Target: deoxyuridine 5'-triphosphate nucleotidohydrolase from Leifsonia xyli subsp. xyli

Target sequence: MTDTVDIPIIAKRLPVYAHPGDAGADLCAAEAVTLEPGERHTVPTGVSIALPEGYAAFVVPRSGLAMKHGLTIVNAPGTVDAGYRGEIRVTVLNTDRSMPYDIAVGDRIAQLIVMPVTRAVFVPVDTLPDSHRGTAGFGSSGYTVTQAGEHA

Starting minibinder: QTEEERFADQLARQLGFPNGAEYEAYLDAHDAAFLARLGGPGNPAAVAALQARREDLDEDFENDWNQYRRQ

Predicted complex (target, then binder):
Amino acid sequence: MTDTVDIPIIAKRLPVYAHPGDAGADLCAAEAVTLEPGERHTVPTGVSIALPEGYAAFVVPRSGLAMKHGLTIVNAPGTVDAGYRGEIRVTVLNTDRSMPYDIAVGDRIAQLIVMPVTRAVFVPVDTLPDSHRGTAGFGSSGYTVTQAGEHA
Amino acid sequence: QTEEERFADQLARQLGFPNGAEYEAYLDAHDAAFLARLGGPGNPAAVAALQARREDLDEDFENDWNQYRRQ
């Protein structure tokens, strides 16, 4: 990964990429909260950014929190548009049926992925073009391209 | 004071705590309150949850420290 983009940011704790090659930088909770089973809460991060035009950022769960603790993000992926200047906030949900989930200040509760985005121009059609992936499960074009194990 | 301790102080200040020791005290008090709410050390699920979170926090710090010291 060699491409970078400068992102103006207001934050005391800068988001950090934990490992080389990680797609997202970690966001920390700026506020403590205990989530009862099934409860959700919008947690501030103290981070505000100014994305360049043509870019968006996405707030997504950290996989470990979802796998180990059942913590998820209600609005995942949370989209940060290029014009948004407000604080990035994360709406977390405790999916555990019995155990409260505890968030302390400084806990890493989400990750922020910055990427270029393309604006679509939708062109209406009556039929879709054929594809090489074989979308014909019900008798259409029937072209199935199977590449199992052939990726480099 | 070691370089690792200075780094921990720096991270704590970014979170609004005066130094690493104060942040650790905050975490200890926070954990104790959570555990007490769930019936104390006799609740194995609560103890296990706190242990898992502390392991995650330790791993996160280790990764940050290793990145910092490599530069």
């Amino acid at each position: 990964m060699t491409d970078t983009v400068d992102i103006p940011i207001i934050a005391k704790r800068l988001p950090v990429y934990a490992h080389p090659g990680d797609a997202g930088a970690d966001l920390c909770a700026a506020e403590a909260v205990t989530l009862e089973p099934g409860e959700r809460h919008t947690v501030p991060t103290g981070v505000s950014i100014a994305l360049p035009e043509g870019y968006a950022a996405f707030v997504v769960p950290r996989s470990g929190l979802a796998m180990k603790h059942g913590l998820t993000i209600v609005n995942a992926p949370g989209t940060v548009d290029a014009g948004y200047r407000g604080e990035i906030r994360v709406t977390v949900l405790n999916t555990d049926r019995s155990m409260p989930y505890d968030i302390a200040v400084g806990d890493r509760i989400a990750q922020l992925i910055v990427m270029p985005v393309t604006r679509a121009v939708f062109v209406p059609v009556d039929t879709l073009p054929d594809s090489h992936r074989g979308t014909a499960g019900f008798g259409s074009s029937g072209y199935t391209v199977t590449q199992a194990g052939e990726h480099a | 004071q070691t370089e690792e301790e200075r780094f921990a102080d720096q991270l704590a200040r970014q979170l609004g705590f005066p130094n690493g020791a104060e942040y650790e005290a905050y975490l200890d008090a926070h954990d104790a309150a959570f555990l007490a709410r769930l019936g104390g050390p006799g609740n194995p699920a609560a103890v296990a949850a706190l242990q898992a979170r502390r392991e995650d926090l330790d791993e996160d710090f280790e990764n940050d420290w290793n990145q910092y010291r490599r530069q």

Every structure and effect described here rests on computational prediction rather than measurement.

## Positions 37 and 67

The starting design is the first template, and this variant swaps R to F at position 37 and Q to I at position 67. R37 forms a salt bridge with target E36, while Q67 hydrogen-bonds to the backbone of target Y17 and A18. Predicted affinity falls sharply, and the template stays. The variant cannot be placed reliably on the target. Neither new side chain can make those polar bonds, but either swap could be responsible.

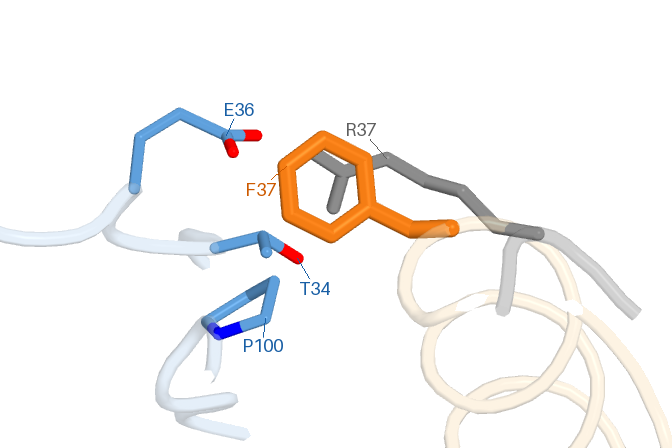
R to F at position 37, overlaid on the template's pose near target T34, E36 and P100, with the old side chain gray, the new one orange and target residues blue. The close-ups each come from a single predicted structure, whose polar contacts are dashed; a bond that most other predictions lack is treated as absent in the text.

## Position 30

The swap is H to R at position 30, in the binder's second helix. H30 hydrogen-bonds to target D102 and rests against it and A104. Predicted affinity rises, and the variant becomes the template. R30 forms a salt bridge with D102 and lies against target A32 and A104. A full positive charge probably suits the aspartate better than a mostly neutral histidine does.

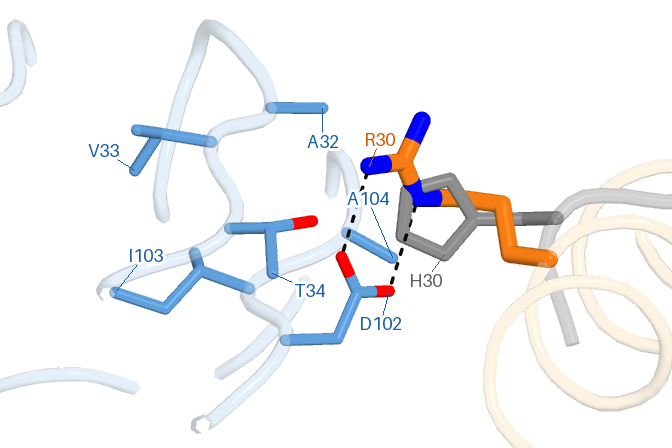
H to R at position 30, with target A32, D102 and A104.

## Positions 14 and 37

This variant pairs Q to I at position 14 with R to L at position 37. Q14 lies against target K12 and R13, and R37 contacts target E36 and P100. There is a large fall in predicted affinity, so neither swap is kept. No dependable bound arrangement emerges, leaving no contacts to show which swap does the damage.

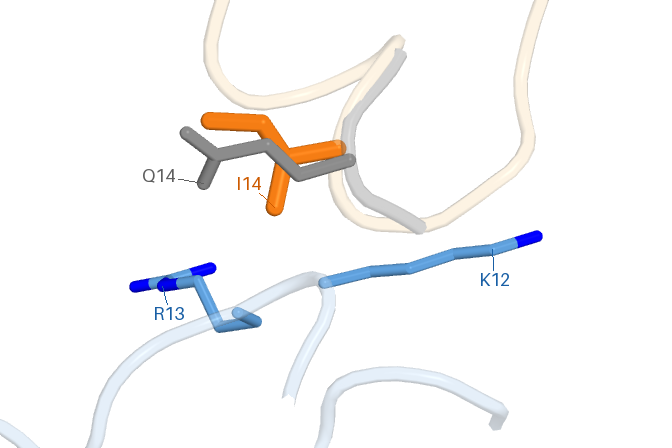
Q to I at position 14, overlaid on the template's pose beside target K12 and R13.

## Positions 27 and 67

The swaps are L to A at position 27 and Q to E at position 67. L27 only grazes target A104, whereas Q67 bonds to the backbone of target Y17 and A18. Predicted affinity falls steeply, and the template is retained.

A27 has no lasting contact, and E67 merely brushes its former partners. Elsewhere, binder R30 gains a hydrogen bond to the backbone of target I103, while binder Q14 and R37 lose their packing against target K12 and P100, respectively. Glutamate lacks glutamine's hydrogen-bond donor, which may explain the fall, though removing the leucine could also matter.

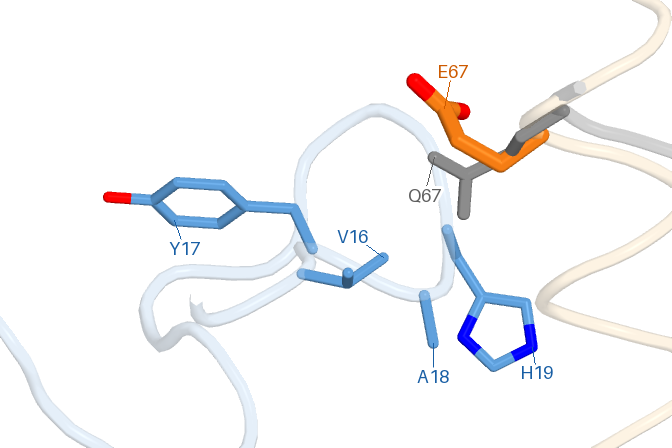
Q to E at position 67, with target V16, Y17, A18 and H19.

## Position 53

In the binder's third helix, the swap is R to K at position 53. R53 forms salt bridges with target D102 and D107. Predicted affinity rises, so K53 joins the template. Lysine keeps both bridges and hydrogen-bonds to the D102 backbone, as arginine does in the starting design but not once R30 is present. Binder L11 also settles against target R13. The smaller charged group may fit more easily between these aspartates.

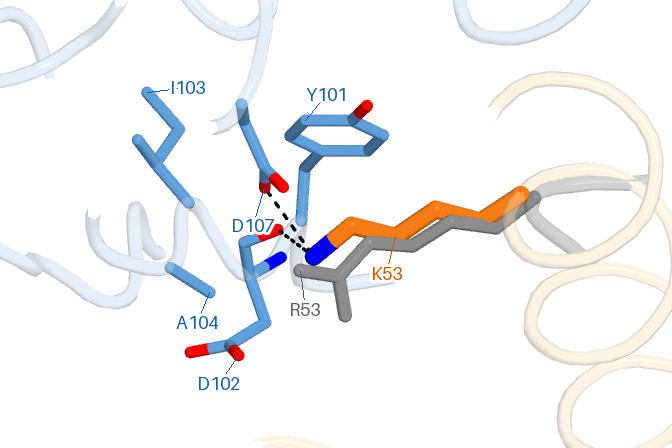
R to K at position 53, with target Y101, D102 and D107.

## Positions 53 and 62

Here K to R at position 53 comes with E to Y at position 62. K53 engages target D102 and D107, and E62 has no regular partner on the target. Predicted affinity falls, and the template keeps K53 and E62. R53 holds only the D107 bridge and Y62 stays out of contact, although binder F34 now meets target Y101. Losing the bonds to D102 is the likely cause, consistent with the previous variant, but the tyrosine's effect is not separated.

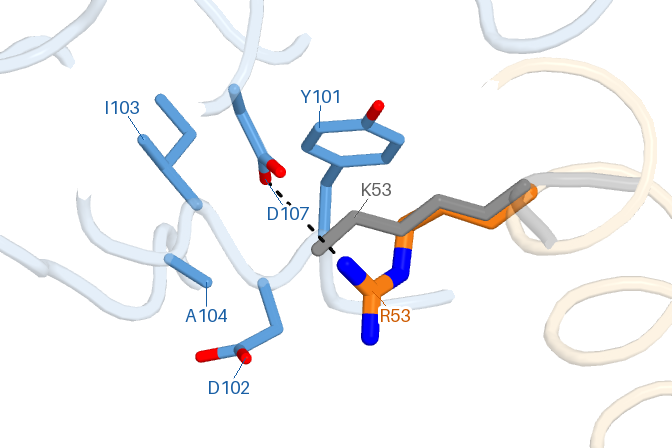
K to R at position 53, with target Y101, D102 and D107.

## Positions 15 and 56

This variant carries L to W at position 15 and D to R at position 56. L15 sits against target R13 and G106, and D56 forms a salt bridge with target K68. Predicted affinity holds about level, and the template stands.

W15 spreads further, reaching target K12, C28, A29, A30 and V105. R56 trades the bridge for contact with target L65 and a hydrogen bond to target Y101. Meanwhile, binder L11 and Q14 lose their packing against target R13, as does binder F17 against V105. The gains and losses may cancel.

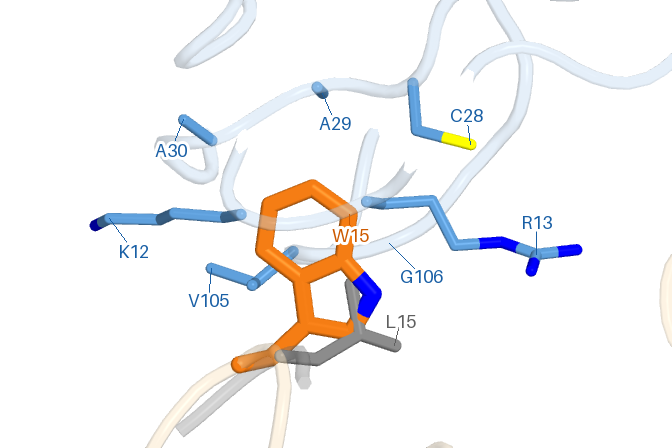
L to W at position 15, with target K12, R13, C28 to A30, V105 and G106.

## Positions 46 and 63

The swaps are A to M at position 46 and N to Q at position 63. A46 skims target M99, and N63 hydrogen-bonds to target H19. With both in place, predicted affinity falls, and the variant is set aside. M46 presses against M99 and binder R30 and F34 add packing, but Q63 touches H19 without bonding to it. The lost hydrogen bond may outweigh the extra contact, though neither swap is tested alone.

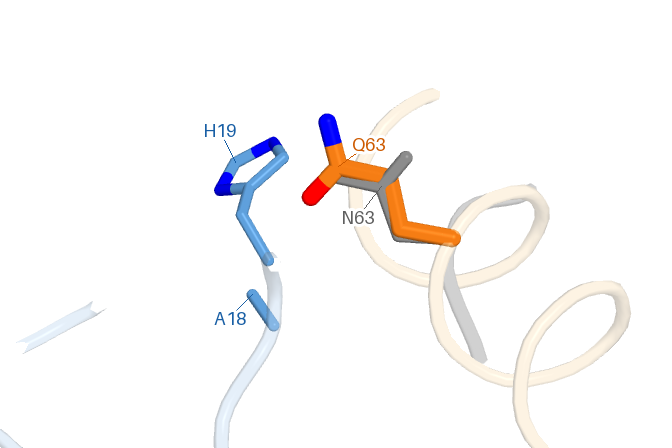
N to Q at position 63, with target A18 and H19.

## Position 49

The swap is A to Y at position 49, where alanine lightly touches target H69 and M99. Predicted affinity is essentially unchanged, so A49 remains. The tyrosine lies against target H69, M99 and Y101 and hydrogen-bonds to the D102 backbone. The contacts do not explain why this brings no benefit.

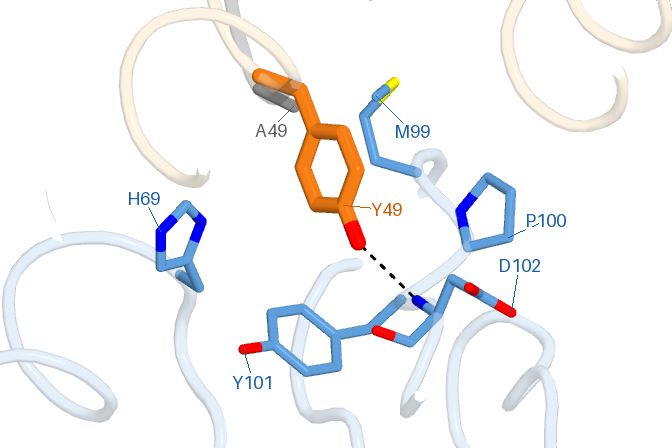
A to Y at position 49, with target H69, M99, Y101 and D102.

## Positions 63 and 67

This variant combines N to H at position 63 with Q to M at position 67. N63 bonds to target H19, and Q67 to the backbone of target Y17 and A18. The result is a fall in predicted affinity, and both swaps are dropped. H63 still hydrogen-bonds to H19 and also rests against it, but M67 makes no stable contact. Losing the glutamine's amide is therefore the more plausible cause.

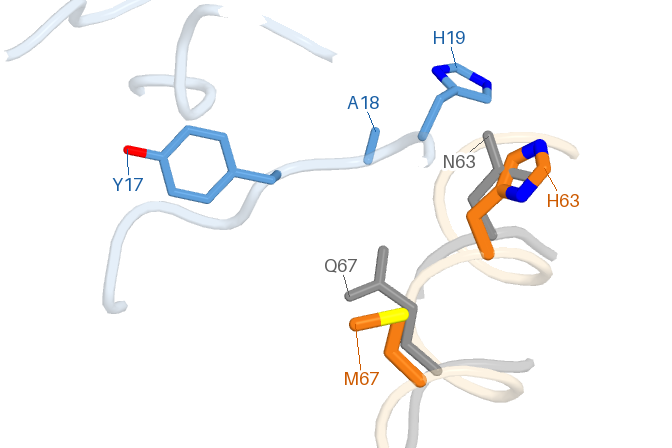
N to H at position 63 and Q to M at position 67, with target Y17, A18 and H19.

## Position 37

The swap is R to N at position 37. R37 bridges to target E36 and leans on P100. Predicted affinity barely moves, and the template keeps R37. N37 has no consistent target contact, so the bridge appears dispensable. The earlier falls involving this position may instead reflect the accompanying swaps or a hydrophobic side chain here.

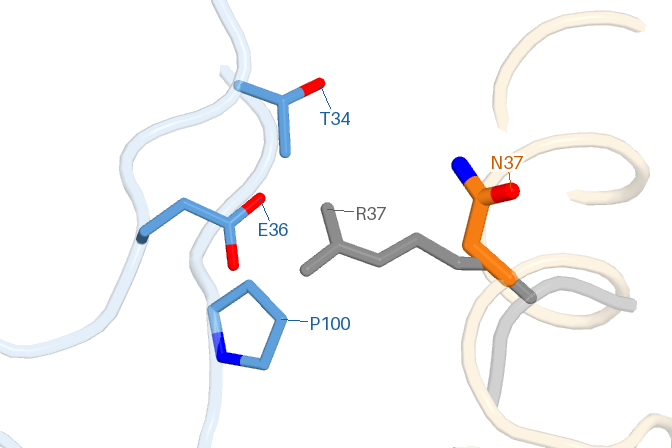
R to N at position 37, with target T34, E36 and P100.

## Position 57

This variant has L to Y at position 57, where leucine just reaches target D107. Predicted affinity stays much the same, and the swap is not adopted. Y57 finds no steady partner, though binder K53 gains contact with target Y101. The position seems peripheral to the interface.

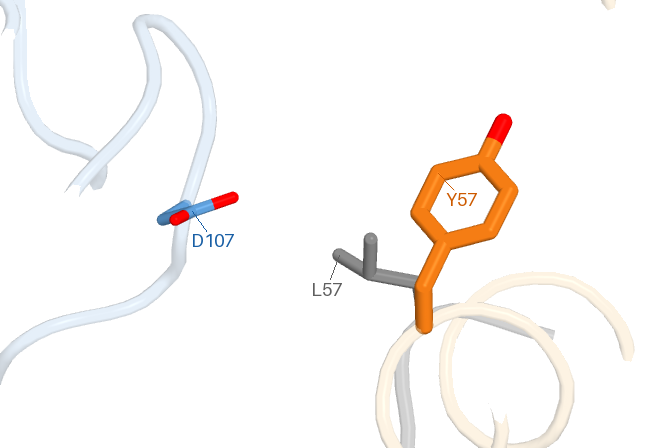
L to Y at position 57, with target D107.

## Positions 37 and 63

The swaps are R to I at position 37 and N to K at position 63. R37 contacts target E36 and P100, and N63 bonds to target H19. Predicted affinity falls heavily, leaving the template as it is. The variant has no reliably predicted placement. Since asparagine is tolerated at position 37, losing the E36 bridge is unlikely to be the whole cause; the hydrophobic isoleucine or the lysine beside H19 could contribute.

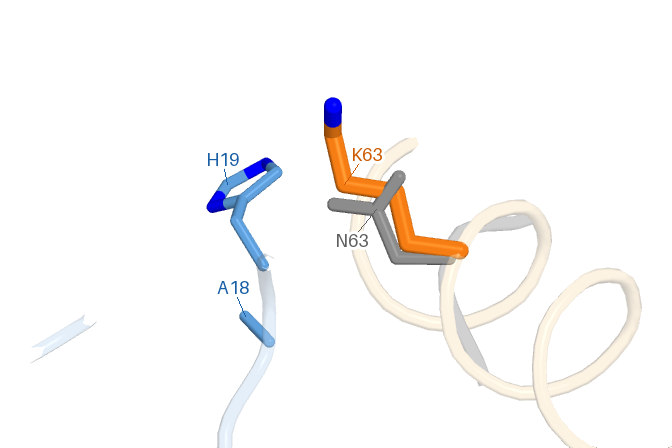
N to K at position 63, overlaid on the template's pose beside target A18 and H19.

## Position 11

In the binder's first helix, the swap is L to Q at position 11. L11 rests against target R13. There is no clear change in predicted affinity, and L11 stays. Q11 only grazes R13, suggesting that this packing contributes little.

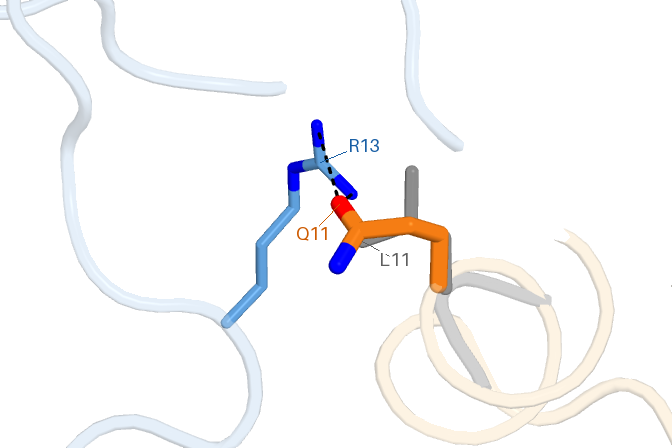
L to Q at position 11, with target R13.

## Positions 11 and 64

This variant joins L to I at position 11 with D to E at position 64. L11 touches target R13, and D64 forms salt bridges with target R13 and R108. Predicted affinity rises, and both swaps enter the template. I11 has only faint contact with R13, while E64 keeps both bridges and adds packing against target V16. Glutamate's extra reach is a plausible reason, although no variant isolates it.

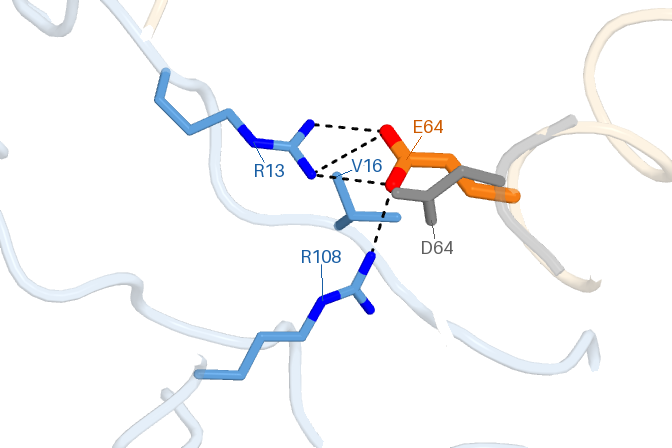
D to E at position 64, with target R13, V16 and R108.

## Positions 46 and 52

The swaps are A to W at position 46 and A to T at position 52. These alanines lightly touch target M99 and H69, respectively. Predicted affinity falls a long way, and the template is kept. Neither new residue holds a target contact, though binder Q67 gains one with target H19. Such small contact changes do not account for the size of the fall.

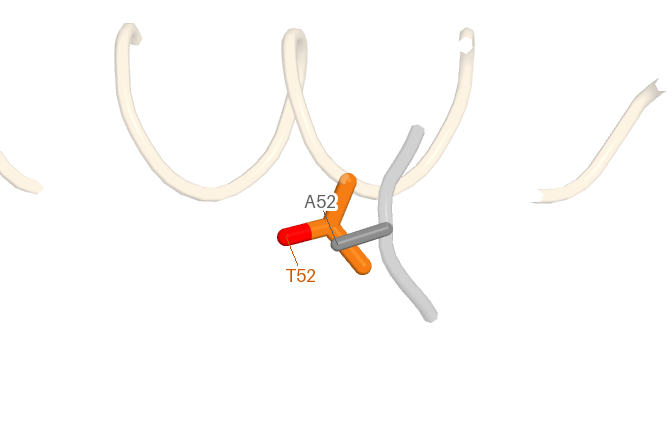
A to T at position 52, with the template overlaid on the variant's pose and no target residue near enough to draw.

## The resulting design

The best design carries H to R at position 30, R to K at position 53, L to I at position 11 and D to E at position 64. Its predicted affinity is far above that of the start, and its interface is modelled with confidence.

Final sequence: QTEEERFADQIARQLGFPNGAEYEAYLDARDAAFLARLGGPGNPAAVAALQAKREDLDEDFENEWNQYRRQ

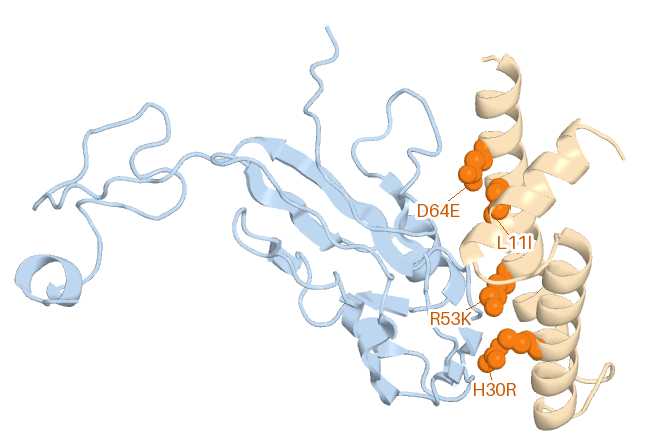
The whole final complex, with the target pale blue, the binder pale orange and side chains that differ from the start as orange spheres.

## What this target wants

The predictions most clearly favor positive side chains around target D102 and D107: arginine at binder position 30 and lysine at 53. Acidic residues face the target's basic ones, with binder D56 at K68, D60 at R62, and E64 between R13 and R108, though E64 is favored only in company with I11. Along target Y17 to H19, they favor hydrogen-bonding side chains, N63 and Q67. Every variant that changes either has lower predicted affinity, although each includes another swap.

Binder Q14 and L15 cover the area around target R13. Binder F17, Y23 and Y26 gather at target V105, with the tyrosines bonding to its backbone, and binder F34 and L38 cover target M99 to D102. Most of these positions are untested.

The predictions argue against hydrophobic or acidic replacements for Q67 and, less certainly, against hydrophobic residues at position 37 or enlarging positions 46 and 52 together. Extra aromatic contact, as with W15 or Y49, brings no predicted gain in the variants tried.